A binder for this site on ribosome maturation factor RimM faces a mixed chemical problem: hydrophobic side chains lie among acidic residues and loops with exposed backbone. It has to cover the greasy parts without leaving polar groups buried and unpaired.

Target sequence: MEQEWLNVGKIVNTHGVRGEVRVVSKTDFPEERYKKGSVLYIFKQGQGEPLKVTVASHRQHKQFDLLTFEEISSLNEAELLKESILKVEKEHLGSLDEGEFYFHQIIGCEVYDEENQLVGQIKEILTPGANDVWVVGRKGKKDALIPYIPSVVKKIDISSKTIHIEVMEGLIDE

Starting minibinder: RRISLAEAERLLEAFLDRFGPLRSRLGGISPEQLLRIRDYYNRVPDVSFDALLRAYVAAQFPPVYEEFVRRQ

Folding the sequences together gives this model.
Amino acid sequence: MEQEWLNVGKIVNTHGVRGEVRVVSKTDFPEERYKKGSVLYIFKQGQGEPLKVTVASHRQHKQFDLLTFEEISSLNEAELLKESILKVEKEHLGSLDEGEFYFHQIIGCEVYDEENQLVGQIKEILTPGANDVWVVGRKGKKDALIPYIPSVVKKIDISSKTIHIEVMEGLIDE
Amino acid sequence: RRISLAEAERLLEAFLDRFGPLRSRLGGISPEQLLRIRDYYNRVPDVSFDALLRAYVAAQFPPVYEEFVRRQ
């Protein structure tokens, strides 16, 4: 049976001398995917079997996520990981808490208002704090900025990639 | 039309002042959160900074935002 994998990032360089690596993130939830204790798999170029690793630390630095792993503690070891792909087993993603979705499930969904009129398509998610803000691209109009809260987002259908909202006064910039 | 972090801080302060007495029910916005909002604004000019701040308050403090809108 073939194992299913989700790409969560690419190691693009080392950082410092203690085994830290610079990662370009491909995950919708870096704080969850990269938190201490997360199990990831490193797919090196030209290798058949991935290396199982456990995240020891995560911090953001400019445009990169900086990770260390319990199994990798030196620059020499980290240098061997350049250009490797970080993946997570899809079977081990576990269930999300109620109301949680991966970015890849939300990006691209079409958003409809209470009159079933298309508002636009989600192109980006901002994570300013406790609740996310969805950026909805609109043809020929300014982006709509939709807070992911129960009073606004009424239905999410991931299988059909549709979302229904109730427009809150003052949310849409004209 | 790019804004600096210092300008974003001034715009945030002015924005929060519009809440009057409601402001005491708002938490702080961390420097990193504001930096992310400012960076998005500078990258994609088809939204206003005010709209981003409105969406942020609506997302972070929904009851306070709803009361603010009602008082308009």

All structures and outcomes here come from computational prediction, with nothing measured. Each round mutates the baseline, meaning the best binder so far. Residues numbered above 100 belong to the target.

Q: The binder's R54 hydrogen-bonds to the target's G170 backbone, and its helix 4 neighbour A55 rests on V133 and L145. Does predicted binding rise after R54T/A55V?

A: No, it falls. V55 adds P147, but T54 only grazes G170 and L171, and contacts at V47 and V69 disappear. Threonine is probably too short for arginine's hydrogen bond, though valine may share the blame.

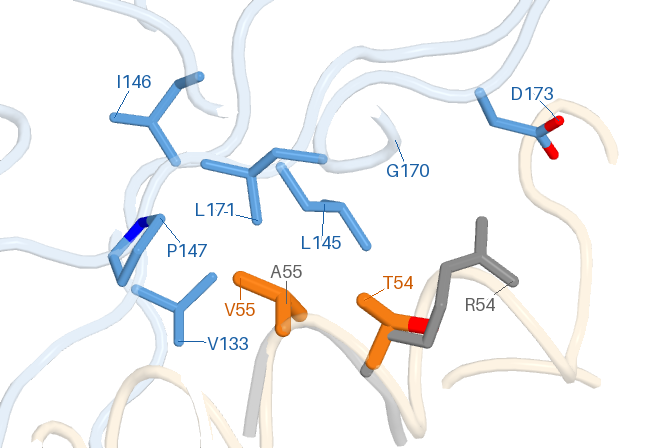
R54T/A55V near target V133, L145 and G170, with old side chains gray, new ones orange and target residues blue. Throughout, dashed lines are the polar contacts of just the one model drawn; some don't hold up in repeat predictions, and the text doesn't count them.

Q: Loop residue V47 touches D143, while A59 in helix 4 meets N131 and P147, its backbone hydrogen-bonding to N131. Claim: V47H/A59H improves on the baseline. Agree or disagree?

A: Disagree; predicted binding is far worse. No reliable pose emerges, so it is only a guess that histidine crowds the N131 loop.

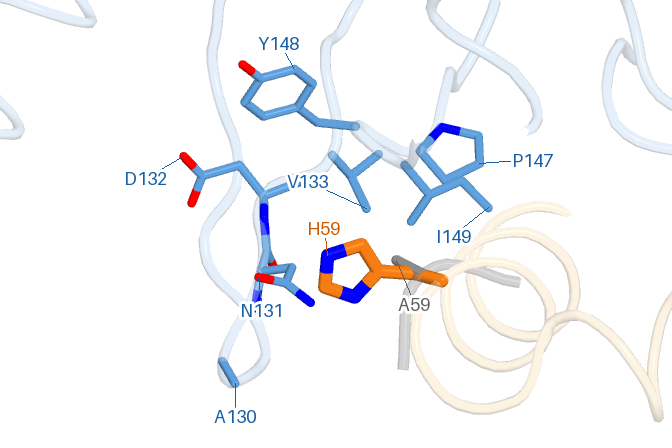
A59H beside target N131 and P147.

Q: What does V47T/A59E do to binding, replacing the same valine by D143 and alanine by N131 and P147?

A: It weakens modelled binding. E59 hydrogen-bonds to N131 and reaches V133, but T47 loosens from D143, A58 leaves P147, and E66 loses its bond to S151. The gains may come at the expense of the surrounding fit.

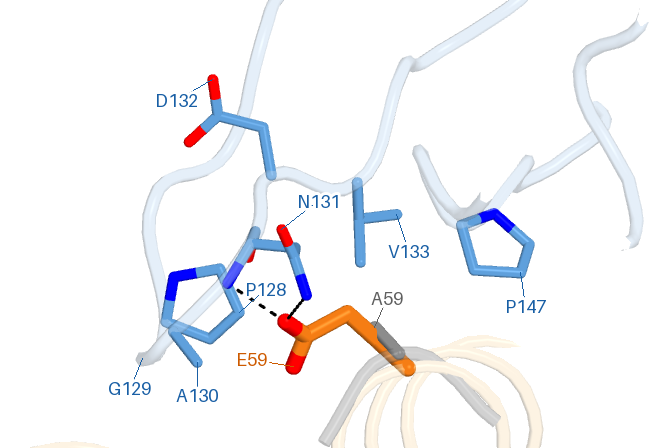
A59E with target N131, V133 and P147.

Q: Y40 in helix 3 lies against E124 and L126. Y65 in helix 5 covers M168 and L171 and hydrogen-bonds to the E169 backbone. Does Y40F/Y65Q bind more poorly, as my colleague thinks?

A: Yes, far more poorly in the prediction, with no dependable placement. Glutamine plausibly cannot replace an aromatic ring on that hydrophobic patch, but its effect is not isolated.

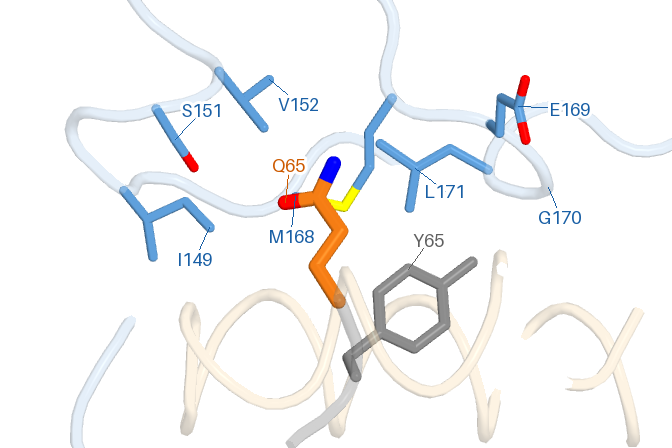
Y65Q, laid onto the earlier design's pose, near target M168, E169 and L171.

Q: Good or bad for binding: V47L/A59I, enlarging the side chains that face D143 and the N131/P147 pair?

A: Bad, by a large predicted margin. The binder finds no convincing pose, perhaps because branched isoleucine prevents a close backbone approach to N131.

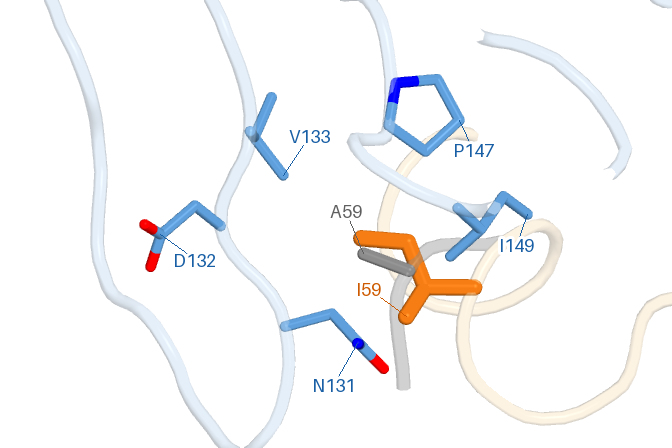
A59I next to target N131 and P147.

Q: A55 sits on V133 and L145, and A59 on N131 and P147. Does binding rise after A55G/A59L?

A: No, it is predicted to fall sharply, and the pose is uncertain. Glycine may destabilize helix 4, and leucine may be too bulky.

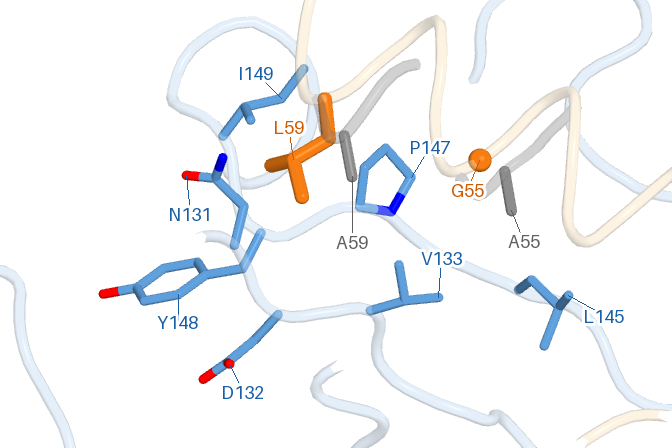
A55G/A59L facing target N131, V133, L145 and P147.

Q: Loop residue S48 hydrogen-bonds to D173, while Q60 in helix 4 has no consistent partner. Claim: S48Q/Q60R makes a better binder. Agree or disagree?

A: Disagree; it is computed to bind worse. Q48 merely brushes K142, R60 skims A130, and V47 leaves D143. Losing serine's bond with little in return could explain it.

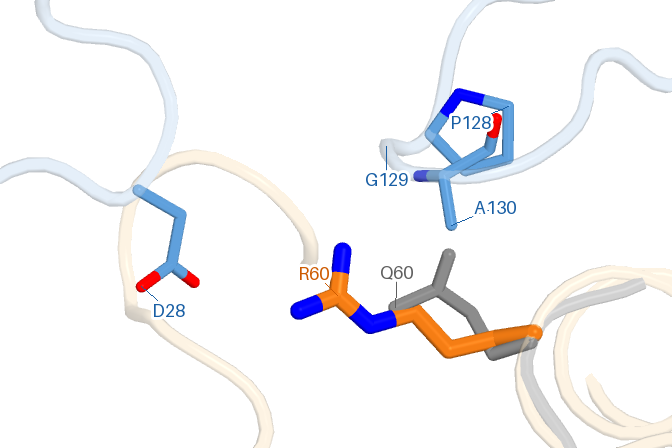
Q60R near target P128, G129 and A130, with the old binder laid onto the new pose.

Q: A58 in helix 4 contacts P147, and V69 in helix 5 contacts E169. What does A58K/V69I do to binding?

A: It greatly weakens predicted binding. There is no trustworthy pose to inspect, but burying lysine's charge among hydrophobic residues would likely be costly.

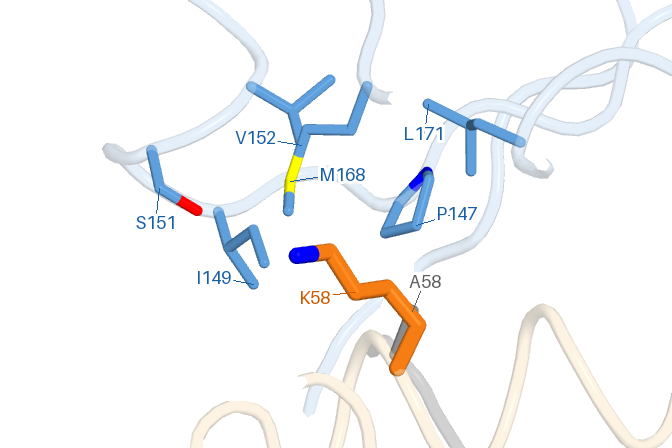
A58K among target P147, I149, M168 and L171.

Q: R43 in helix 3 forms a salt bridge with E124, and Y56 in helix 4 leans on P128. My colleague expects R43V/Y56E to bind more poorly. Does it?

A: Yes, according to the prediction. E56 still touches P128, but V43 has no lasting contact. Removing a salt bridge and adding negative charge probably both suit this acidic site poorly.

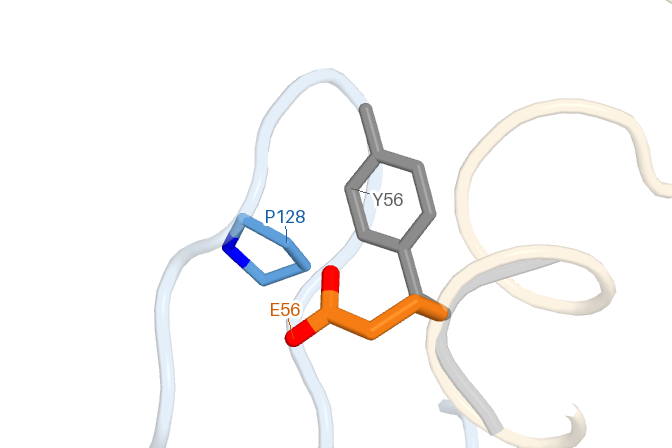
Y56E against target P128.

Q: Good or bad for binding: A58M/Q60V, replacing the alanine on P147 and an unengaged glutamine?

A: Bad, as modelled. M58 spans P147, I149, M168 and L171, and V60 meets P128. However, Y65 loses M168 and L171, and V69 loses E169, suggesting that methionine competes for surface already covered.

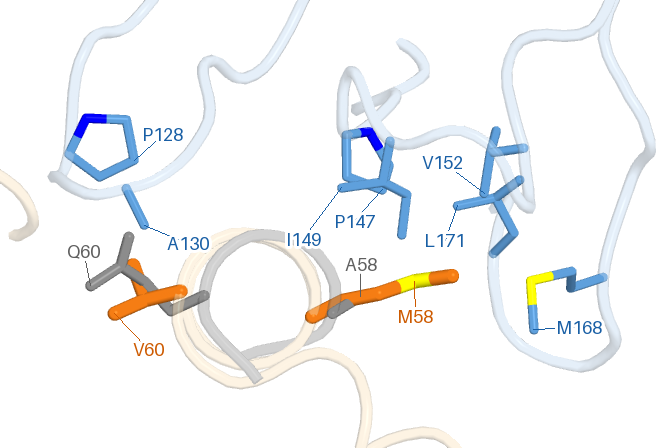
A58M/Q60V with target P128, P147, M168 and L171.

Q: Loop residue G27 makes no regular target contact, and A51 in helix 4 only grazes L145 and D173. Does binding rise after G27A/A51N?

A: Yes, predicted binding rises, and this becomes the baseline. N51 settles against L145 and D173 and hydrogen-bonds to the L171 backbone, while A58 gains L171. The amide is the likelier contributor, although A27, still without a partner, could act indirectly.

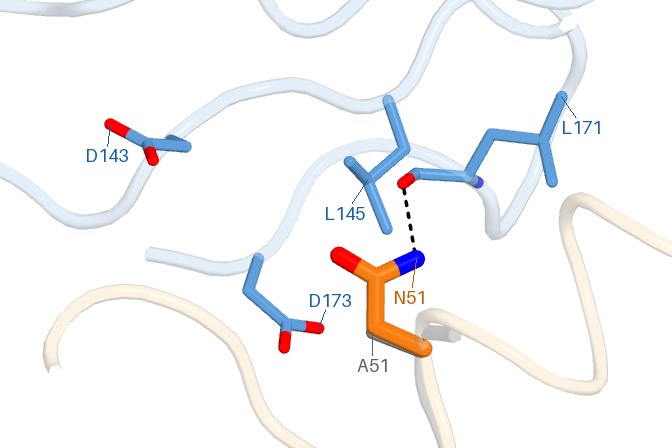
A51N beside target L145, L171 and D173.

Q: Y40 touches E124 and L126, while Y65 engages M168, L171 and the E169 backbone. Claim: Y40H/Y65F beats the baseline. Agree or disagree?

A: Disagree; expected binding is worse. H40 keeps only L126 and F65 only M168, while N51, A58 and V69 also shed contacts. The hydroxyl of Y65 may help hold its ring against the target loop.

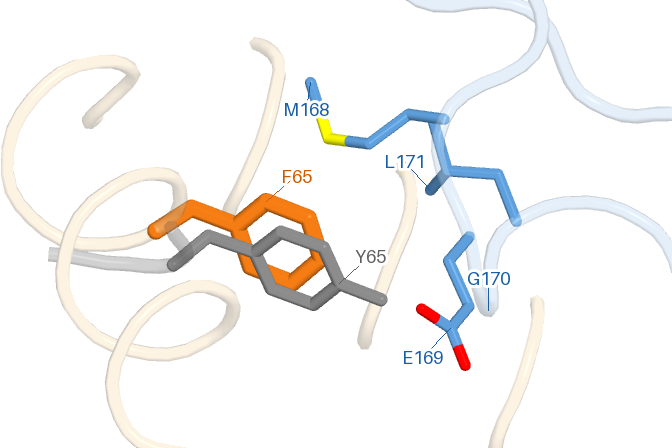
Y65F by target M168, E169 and L171.

Q: What does Y40D/N51A do to binding, replacing the ring on E124 and L126 and the amide bonded to L171?

A: It strengthens predicted binding, so both mutations carry forward. D40 retains L126, and A51 gives up the backbone bond. Elsewhere R36 gains P128, V44 gains V135 and Y65 bonds to the G170 backbone, while Q33 and S48 lose hydrogen bonds. A smaller residue at 40 may let the binder resettle, but the contacts offer no clear explanation.

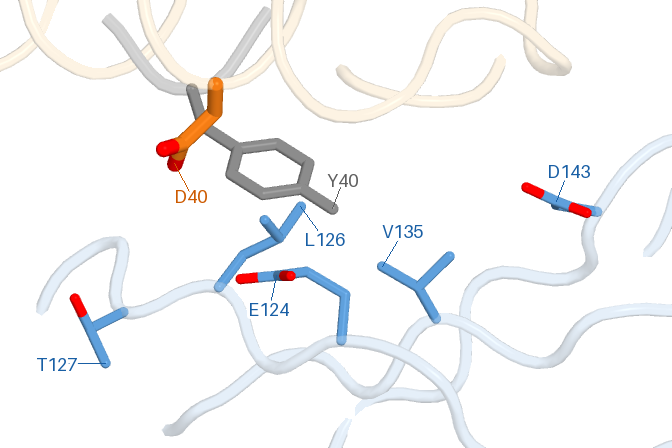
Y40D near target E124, L126 and V135.

Q: Loop residue P45 lacks a stable contact, and A51 again just brushes L145 and D173. Is P45A/A51N a poorer binder, as my colleague suspects?

A: No, it is predicted to bind more strongly and becomes the baseline. N51 regains the L171 backbone bond and D173 contact, A45 lightly touches D143, and D46 meets K142. The restored amide probably helps, and removing proline may relax the loop.

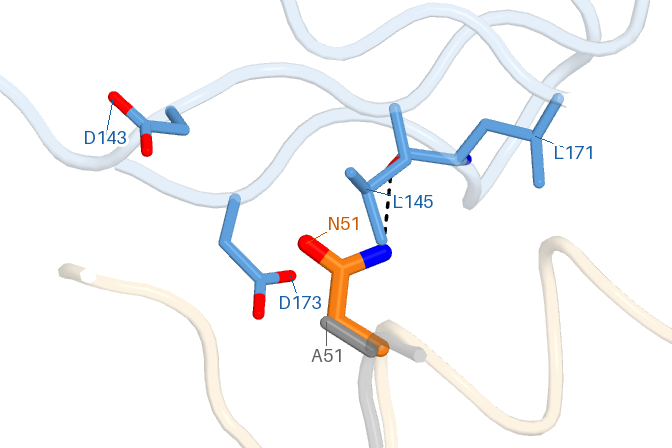
A51N with target L145, L171 and D173.

Q: Good or bad for binding: Y41T/E66S, where Y41 in helix 3 has no persistent target contact and E66 in helix 5 rests on M168?

A: Bad, with a large computed drop. T41 remains unengaged and S66 scarcely reaches M168. A55 gains V133, but N51 loses L171 and D173. Serine may be too short, or Y41 may support the binder's own fold.

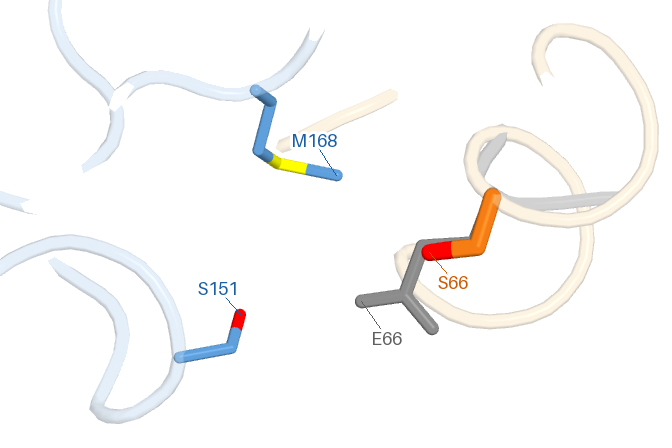
E66S near target S151 and M168.

The best design carries G27A/Y40D/P45A/A51N and is predicted to bind far better than the start, with a confidently modelled interface.

Final sequence: RRISLAEAERLLEAFLDRFGPLRSRLAGISPEQLLRIRDDYNRVADVSFDNLLRAYVAAQFPPVYEEFVRRQ

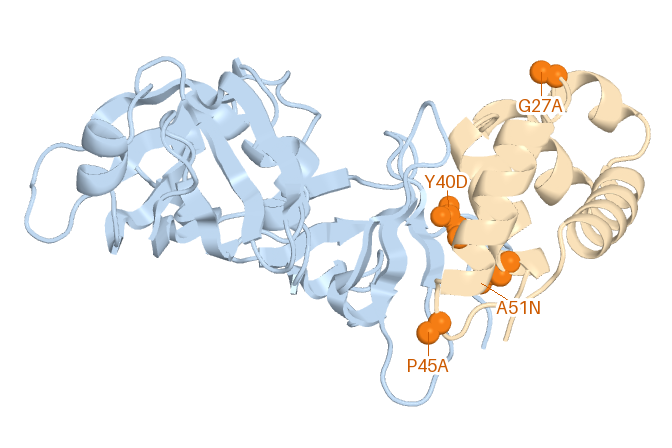
The final complex, with the target pale blue, the binder pale orange and side chains that differ from the start as orange spheres.

The predictions favor an interface built around the binder's helix 4: small A55, A58 and A59 close against the target, hydrophobic L52 on L145, and aromatic Y56 on P128. Around these, they favor polar groups that reach a partner, with N51 and R54 bonding to the L171 and G170 backbone and R43 pairing with E124. Y65 supplies both a ring for M168 and L171 and a bond to the E169 backbone, while V44 and V47 add hydrophobic contact from the loop. Position 40 needs no aromatic ring.

The predictions disfavor variants that enlarge A58 or A59, shorten R43 or R54, or replace Y65, even when new contacts appear. Because mutations come in pairs, each of these single-position preferences remains an inference.